# Mutations in an antibody Fv against a DUF6916 protein

The target, a DUF6916 domain-containing protein from Burkholderiaceae: MSVLPTHDELVQLLGQVLTIETADEAALPLTQTRLTDAPAGLPMDSSYDCYLAHFELPANVRLPQDTYRFRVPDGRHWLLFVSPTRPLASGAGTLCAVIHRKKSDDQAATGLATPHA

The starting binder, an antibody Fv: VH: EVQLLESGGGLVQPGGSLRLSCAASGFTFSSSEDSWVRQAPGKGLEWVSSIISSGGSTYYADSVKGRFTISRDNSKNTLYLQMNSLRAEDTAVYYCARHESDDDDDGDTKHVWGQGTTVTVSS VL: QAVLTQPASLSASPGASASLTCTLRSGINLGKKFIYWYQQKPGSPPQYLLRYGSESLKQQGSGVPSRFSGSKDASANAGILLISGLQSEDEADYYCMIRQSRGWVFGGGTKLTVL

The site joins a helix bearing D8 and Q12, strands bearing V17, R34, D37 and E56, and a loop bearing P73 and D74. The heavy chain mainly faces the strands, and the light chain the helix and loop. Binder residues carry the prefix H: or L:, target residues carry none, and numbering is sequential along each chain.

All structures and binding effects here are model predictions, not experimental findings. Each trial is made from and compared with the reference, the best design so far.

1. Problem: H:I52 in CDR-H2 rests against D37. After H:I52N, does predicted binding go down? Solution: Yes, steeply, and the start remains the reference. The variant cannot be placed reliably on the target. Asparagine is more polar than isoleucine, but there are no contacts to explain the loss.

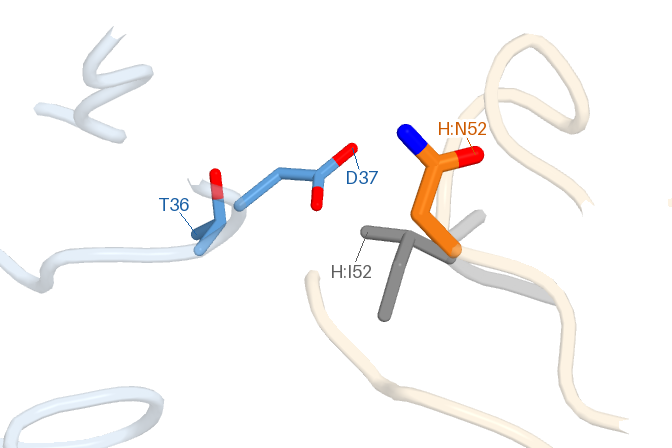
H:I52N is laid onto the reference pose near T36 and D37, with the old side chain gray, the new one orange and target residues blue. Here and below, any dashes link polar atoms that lie close in one sampled model; the description keeps to bonds found in a majority of the models.

2. Problem: H:D103 in CDR-H3 lies against V17, and L:S101 in CDR-L3 grazes H7 and V11. Colleagues disagree over whether H:D103Q/L:S101F binds more poorly than the reference. Is it predicted to? Solution: Yes, far more poorly, so neither mutation is kept. No dependable pose emerges. Phenylalanine might crowd the helix, but the two effects cannot be separated.

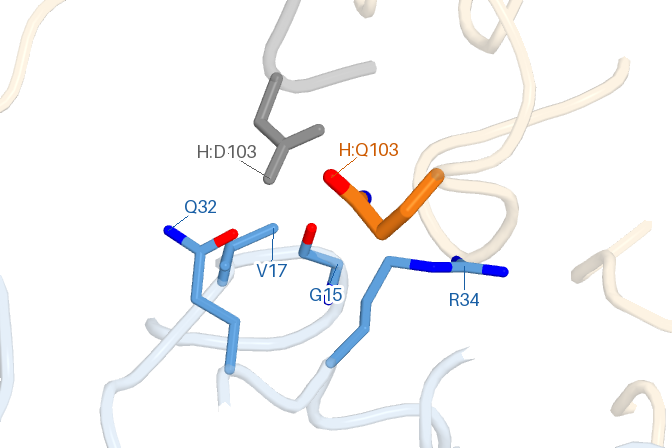
H:D103Q is overlaid on the reference pose with G15, V17, Q32 and R34.

3. Problem: H:D106 in CDR-H3 has no lasting contact with the target. Is predicted binding preserved, improved or reduced following H:D106F? Solution: Improved, and this variant becomes the reference. The ring settles among V17, Q32, T33, R34, E56, L57 and P58, and the residue's backbone hydrogen-bonds to R34, while H:S101 stops packing there. The gain probably comes from burying a partly nonpolar patch that a charged aspartate is ill suited to cover.

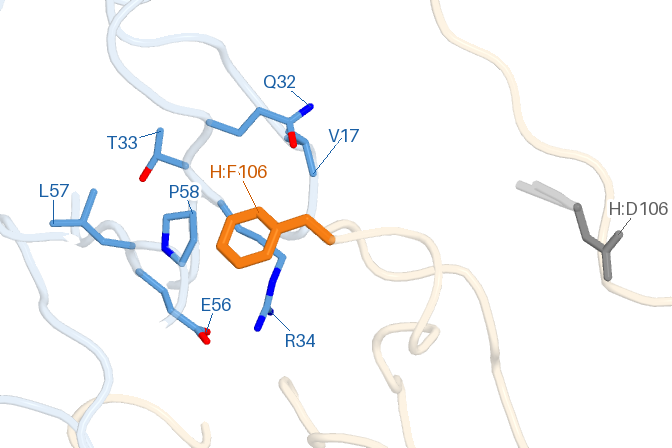
H:D106F is shown with V17, Q32, T33, R34, E56, L57 and P58, the old binder laid onto the new pose.

4. Problem: H:I52 contacts D37, and H:G107 in CDR-H3 brushes V17 and R34. Could you tell me whether H:I52Q/H:G107L improves predicted affinity? Solution: No, it is about steady, and the reference stays. Glutamine still rests on D37, leucine meets V17 and Q32, and H:T109 gains a hydrogen bond to R34. The added contacts bring no clear benefit, although opposing effects could be cancelling.

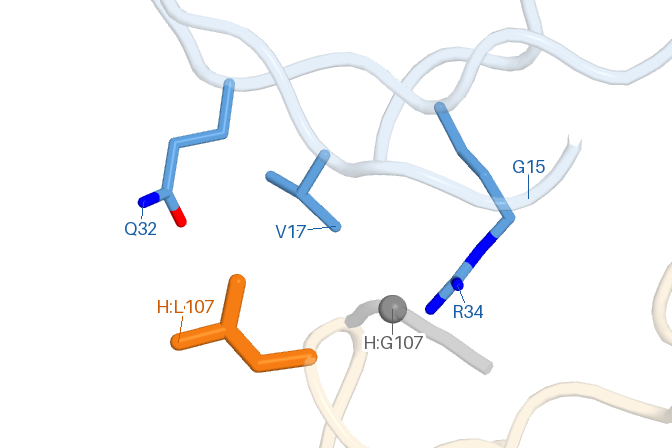
H:G107L is shown beside G15, V17, Q32 and R34.

5. Problem: In CDR-L1, L:K32 forms a salt bridge with D74 while lying against the like-charged R76. L:F34 touches Q12 and hydrogen-bonds to it through the backbone. Can we order L:K32M/L:F34Y without expecting to lose binding? Solution: No, binding is predicted to drop sharply, and both are set aside. The complex has no trustworthy arrangement. Methionine cannot form a salt bridge and tyrosine adds a hydroxyl that needs room, so either could be responsible.

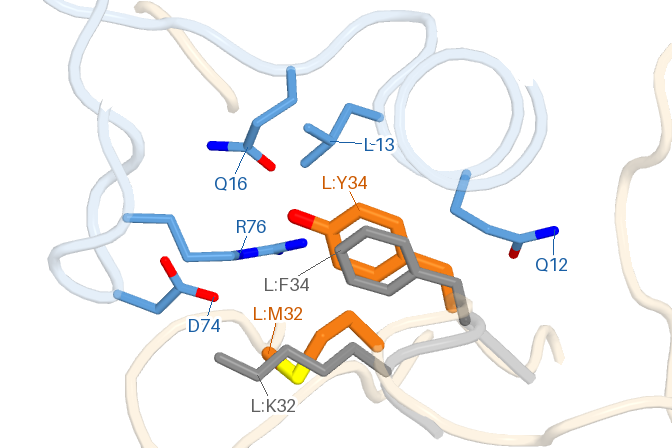
L:K32M/L:F34Y is overlaid on the reference pose with Q12, L13, Q16, D74 and R76.

6. Problem: H:I52 sits against D37, while L:R99 in CDR-L3 lies on L14 and makes a backbone hydrogen bond to Q12. Suppose someone swaps in H:I52N/L:R99H. Is that an upgrade for binding? Solution: No, it is a large predicted downgrade, and the reference stands. The pose is uncertain. H:I52N alone is damaging in trial 1, so this says little about histidine.

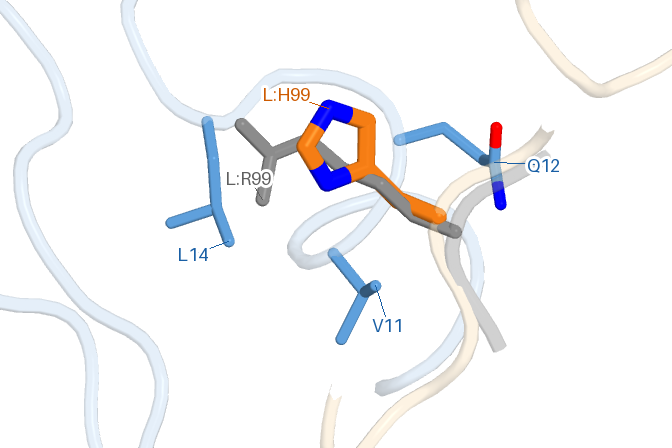
L:R99H is overlaid on the reference pose with V11, Q12 and L14.

7. Problem: H:S101 in CDR-H3 hydrogen-bonds to R34, and L:F34 holds Q12 by packing and a backbone hydrogen bond. After H:S101Y/L:F34I, does predicted binding go down? Solution: No, it rises greatly, and both mutations join the reference. Tyrosine spreads over G15, R34 and T36, and isoleucine keeps the backbone bond to Q12. The backbone of H:D102 replaces that of H:F106 in bonding to R34, L:K32 trades its D74 salt bridge for one with E9, and L:L57 reaches L13. Both chains may seat better, but neither mutation can be credited alone.

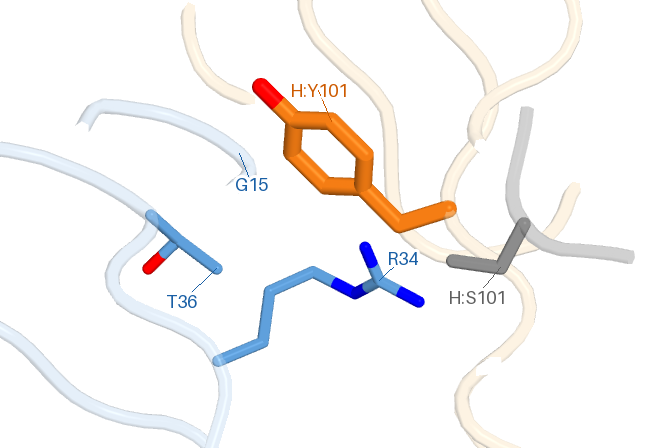
H:S101Y is shown with G15, R34 and T36.

8. Problem: The backbone of H:G107 now bonds to R34, and L:R99 touches V11 and L14 while bonding to Q12. A colleague asks whether H:G107D/L:R99F binds more poorly than the reference. What is your opinion? Solution: It is predicted to bind far more poorly and is not kept. No reliable placement is found. Losing glycine's flexibility or arginine's charge and reach could each matter.

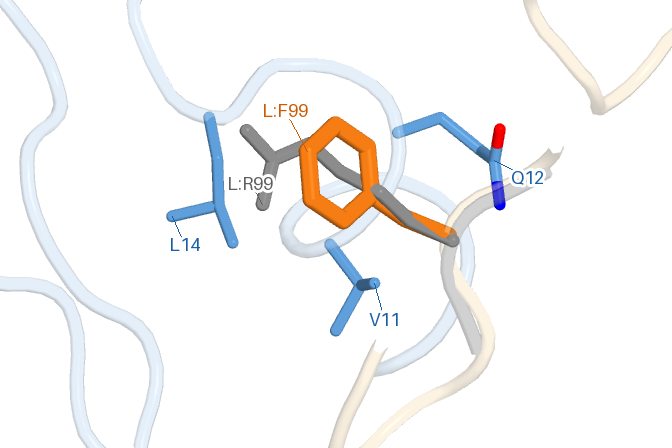
L:R99F is overlaid on the reference pose with V11, Q12 and L14.

9. Problem: L:S54 in CDR-L2 only skims D74. Is predicted binding preserved, improved or reduced following L:S54Y? Solution: Greatly reduced, so serine stays. Tyrosine presses against D74, and L:S56 shifts its contact from D74 to P73. L:I34 gains Q16, but L:L57 loses L13 and V72. The bulky ring seems to win its contact at the expense of a neighbour's hydrophobic packing.

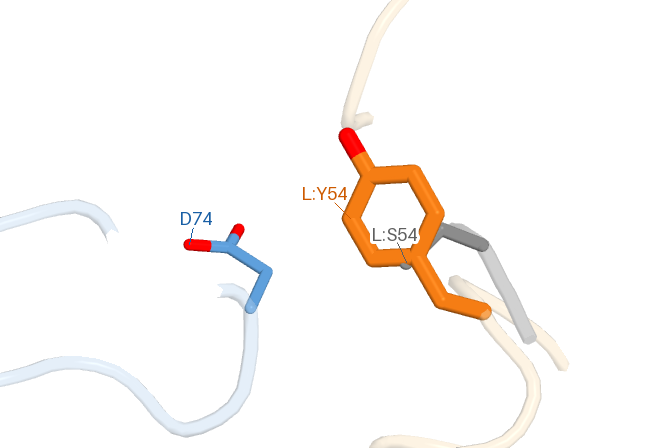
L:S54Y is shown beside D74.

10. Problem: H:I52 touches D37, and L:L57 in CDR-L2 nestles among L13, Q16, V72, P73 and D74. Can you say whether H:I52Q/L:L57P improves predicted affinity? Solution: No, it drops heavily, and the reference is unchanged. Glutamine keeps the D37 contact, but proline merely grazes P73. The pose shifts, and L:K32 leaves E9 to lie against D74 and R76. Since H:I52Q is tolerated in trial 4's pairing, the shorter, rigid proline is the likelier cause.

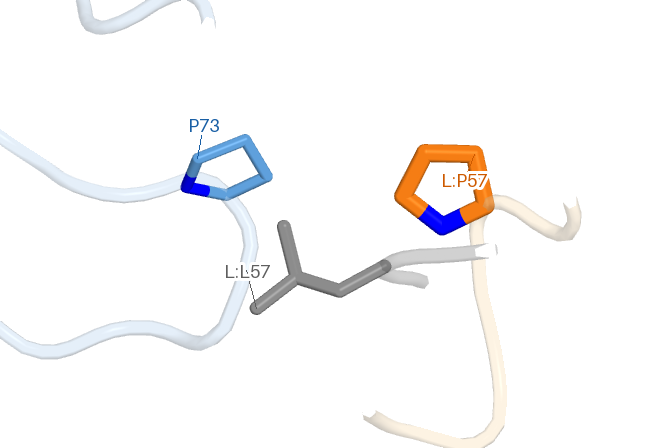
L:L57P is shown with P73, the old binder laid onto the new pose.

11. Problem: H:D103 now lies near E56, another negative charge. Can we order H:D103I without expecting to lose binding? Solution: Yes, predicted binding holds about steady, though the reference keeps aspartate. Isoleucine removes the like-charge pairing and touches A92, but the bond from H:D102 to R34 and the salt bridge from L:K32 to E9 disappear. Gains and losses may balance.

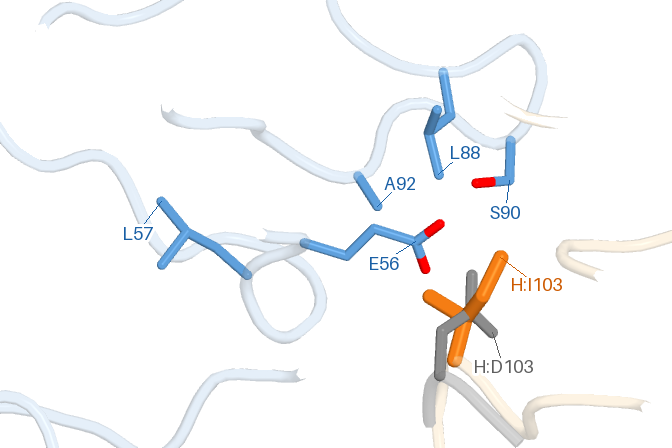
H:D103I is shown with E56, L57, L88, S90 and A92.

12. Problem: H:I52 still leans on D37. Suppose someone swaps in H:I52S. Is that an upgrade for binding? Solution: No, the prediction is more of a wash, and isoleucine stays. Serine hardly reaches D37, L:K32 exchanges E9 for R76, and L:L57 loses L13. Close packing at H:52 appears dispensable, so lost hydrophobic contact alone cannot explain trial 1.

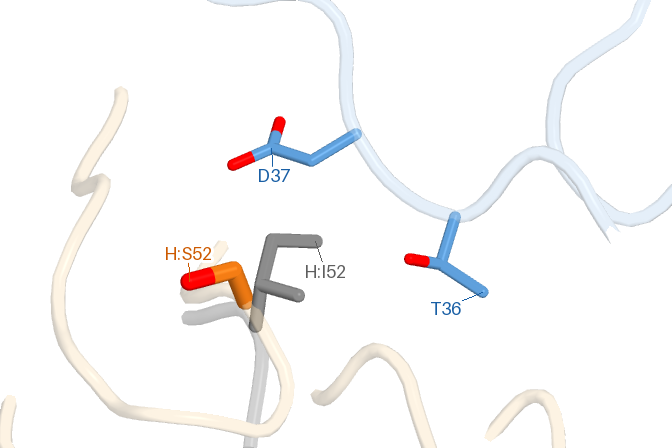
H:I52S is shown with T36 and D37.

13. Problem: H:G55 in CDR-H2 makes no stable contact, while H:Y101 covers G15, R34 and T36. After H:G55T/H:Y101N, does predicted binding go down? Solution: No, it goes up, and the pair enters the reference. Threonine hydrogen-bonds to D37 and fits against D37 and H54. Asparagine retains only R34, L:K32 loses E9, and L:R99 loses V11. Threonine's hydroxyl and methyl plausibly suit this polar surface, although its contribution is not isolated.

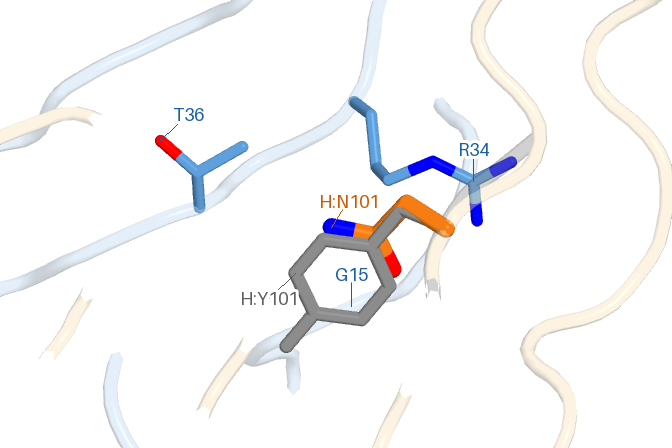
H:Y101N is shown with G15, R34 and T36.

14. Problem: H:Y59 in CDR-H2 hydrogen-bonds to D37 and rests on P39, and L:R99 engages Q12 and L14. Colleagues are debating whether H:Y59D/L:R99K binds more poorly than the reference. What do you expect? Solution: Predicted binding is weaker, and neither mutation is kept. Aspartate makes no sustained contact, and lysine keeps the backbone bond to Q12 but loses L14. An acid is probably a poor partner for D37, though either loss could contribute.

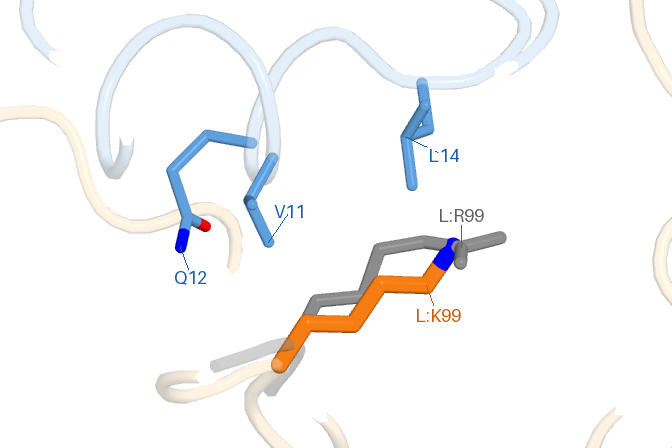
L:R99K is shown with V11, Q12 and L14.

15. Problem: H:S54 in CDR-H2 lightly touches T36 and L88, and L:R99 meets Q12 and L14. Is predicted binding preserved, improved or reduced following H:S54H/L:R99E? Solution: Much reduced, so the reference holds. Histidine hydrogen-bonds to T36 and packs against T36 and L88, and glutamate keeps both of arginine's contacts. Among other shifts, H:F106 replaces H:G107 in bonding to R34. The contacts do not explain so large a fall. Charge reversal near the helix carrying D8 and E9 is one possibility.

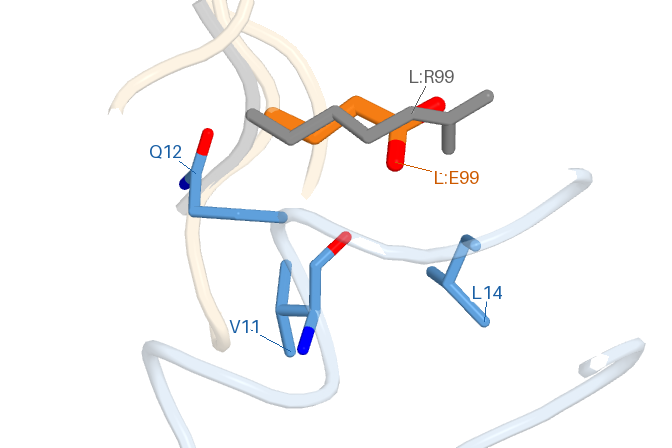
L:R99E is shown with V11, Q12 and L14.

16. Problem: L:L57 sits against Q16, V72, P73 and D74. Would you tell me whether L:L57Y improves predicted affinity? Solution: No, it drops, and leucine stays. Tyrosine gains L13 and loses D74, while H:T109 and L:R51 add hydrogen bonds to the G15 backbone and Q16, respectively. The ring may fit less comfortably than leucine, but the contacts give no clear reason.

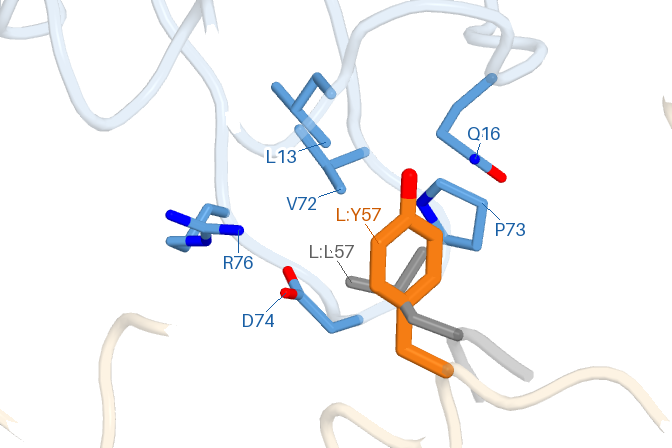
L:L57Y is shown with L13, Q16, V72, P73, D74 and R76.

The best design is that of trial 13. It differs from the start by H:G55T/H:S101N/H:D106F/L:F34I and is predicted to bind far better, with a confidently modelled interface.

Its sequence: VH: EVQLLESGGGLVQPGGSLRLSCAASGFTFSSSEDSWVRQAPGKGLEWVSSIISSTGSTYYADSVKGRFTISRDNSKNTLYLQMNSLRAEDTAVYYCARHENDDDDFGDTKHVWGQGTTVTVSS VL: QAVLTQPASLSASPGASASLTCTLRSGINLGKKIIYWYQQKPGSPPQYLLRYGSESLKQQGSGVPSRFSGSKDASANAGILLISGLQSEDEADYYCMIRQSRGWVFGGGTKLTVL

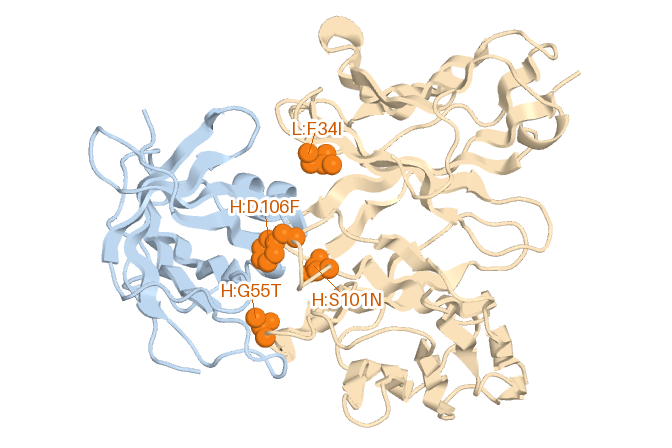
The final complex is shown with the target pale blue, the binder pale orange and side chains that differ from the start as orange spheres.

What, then, does this target want? On the heavy chain, the predictions favor phenylalanine at H:106 over the patch around V17, L57 and P58, the only gain traced to a single mutation. They also favor hydroxyl groups around D37, supplied by H:T55, H:S57 and H:Y59. R34 is held by H:N101, H:T109 and the H:G107 backbone, and E56 by H:S31. There is latitude for serine at H:52 and isoleucine at H:103.

On the light chain, the favored design has L:K33 paired with D8, L:I34 at Q12, a small residue at L:54, and leucine at L:57 against V72 and P73. Arginine at L:99 is the safer choice, since every variant replacing it fares worse, although each carries a second mutation.

The predictions argue against asparagine at H:52 and tyrosine at L:54 or L:57. With less certainty, they also disfavor proline at L:57 and acids at H:59, H:107 or L:99. A larger side chain that adds contacts is no assurance of a predicted gain, especially where it disturbs its neighbours' packing.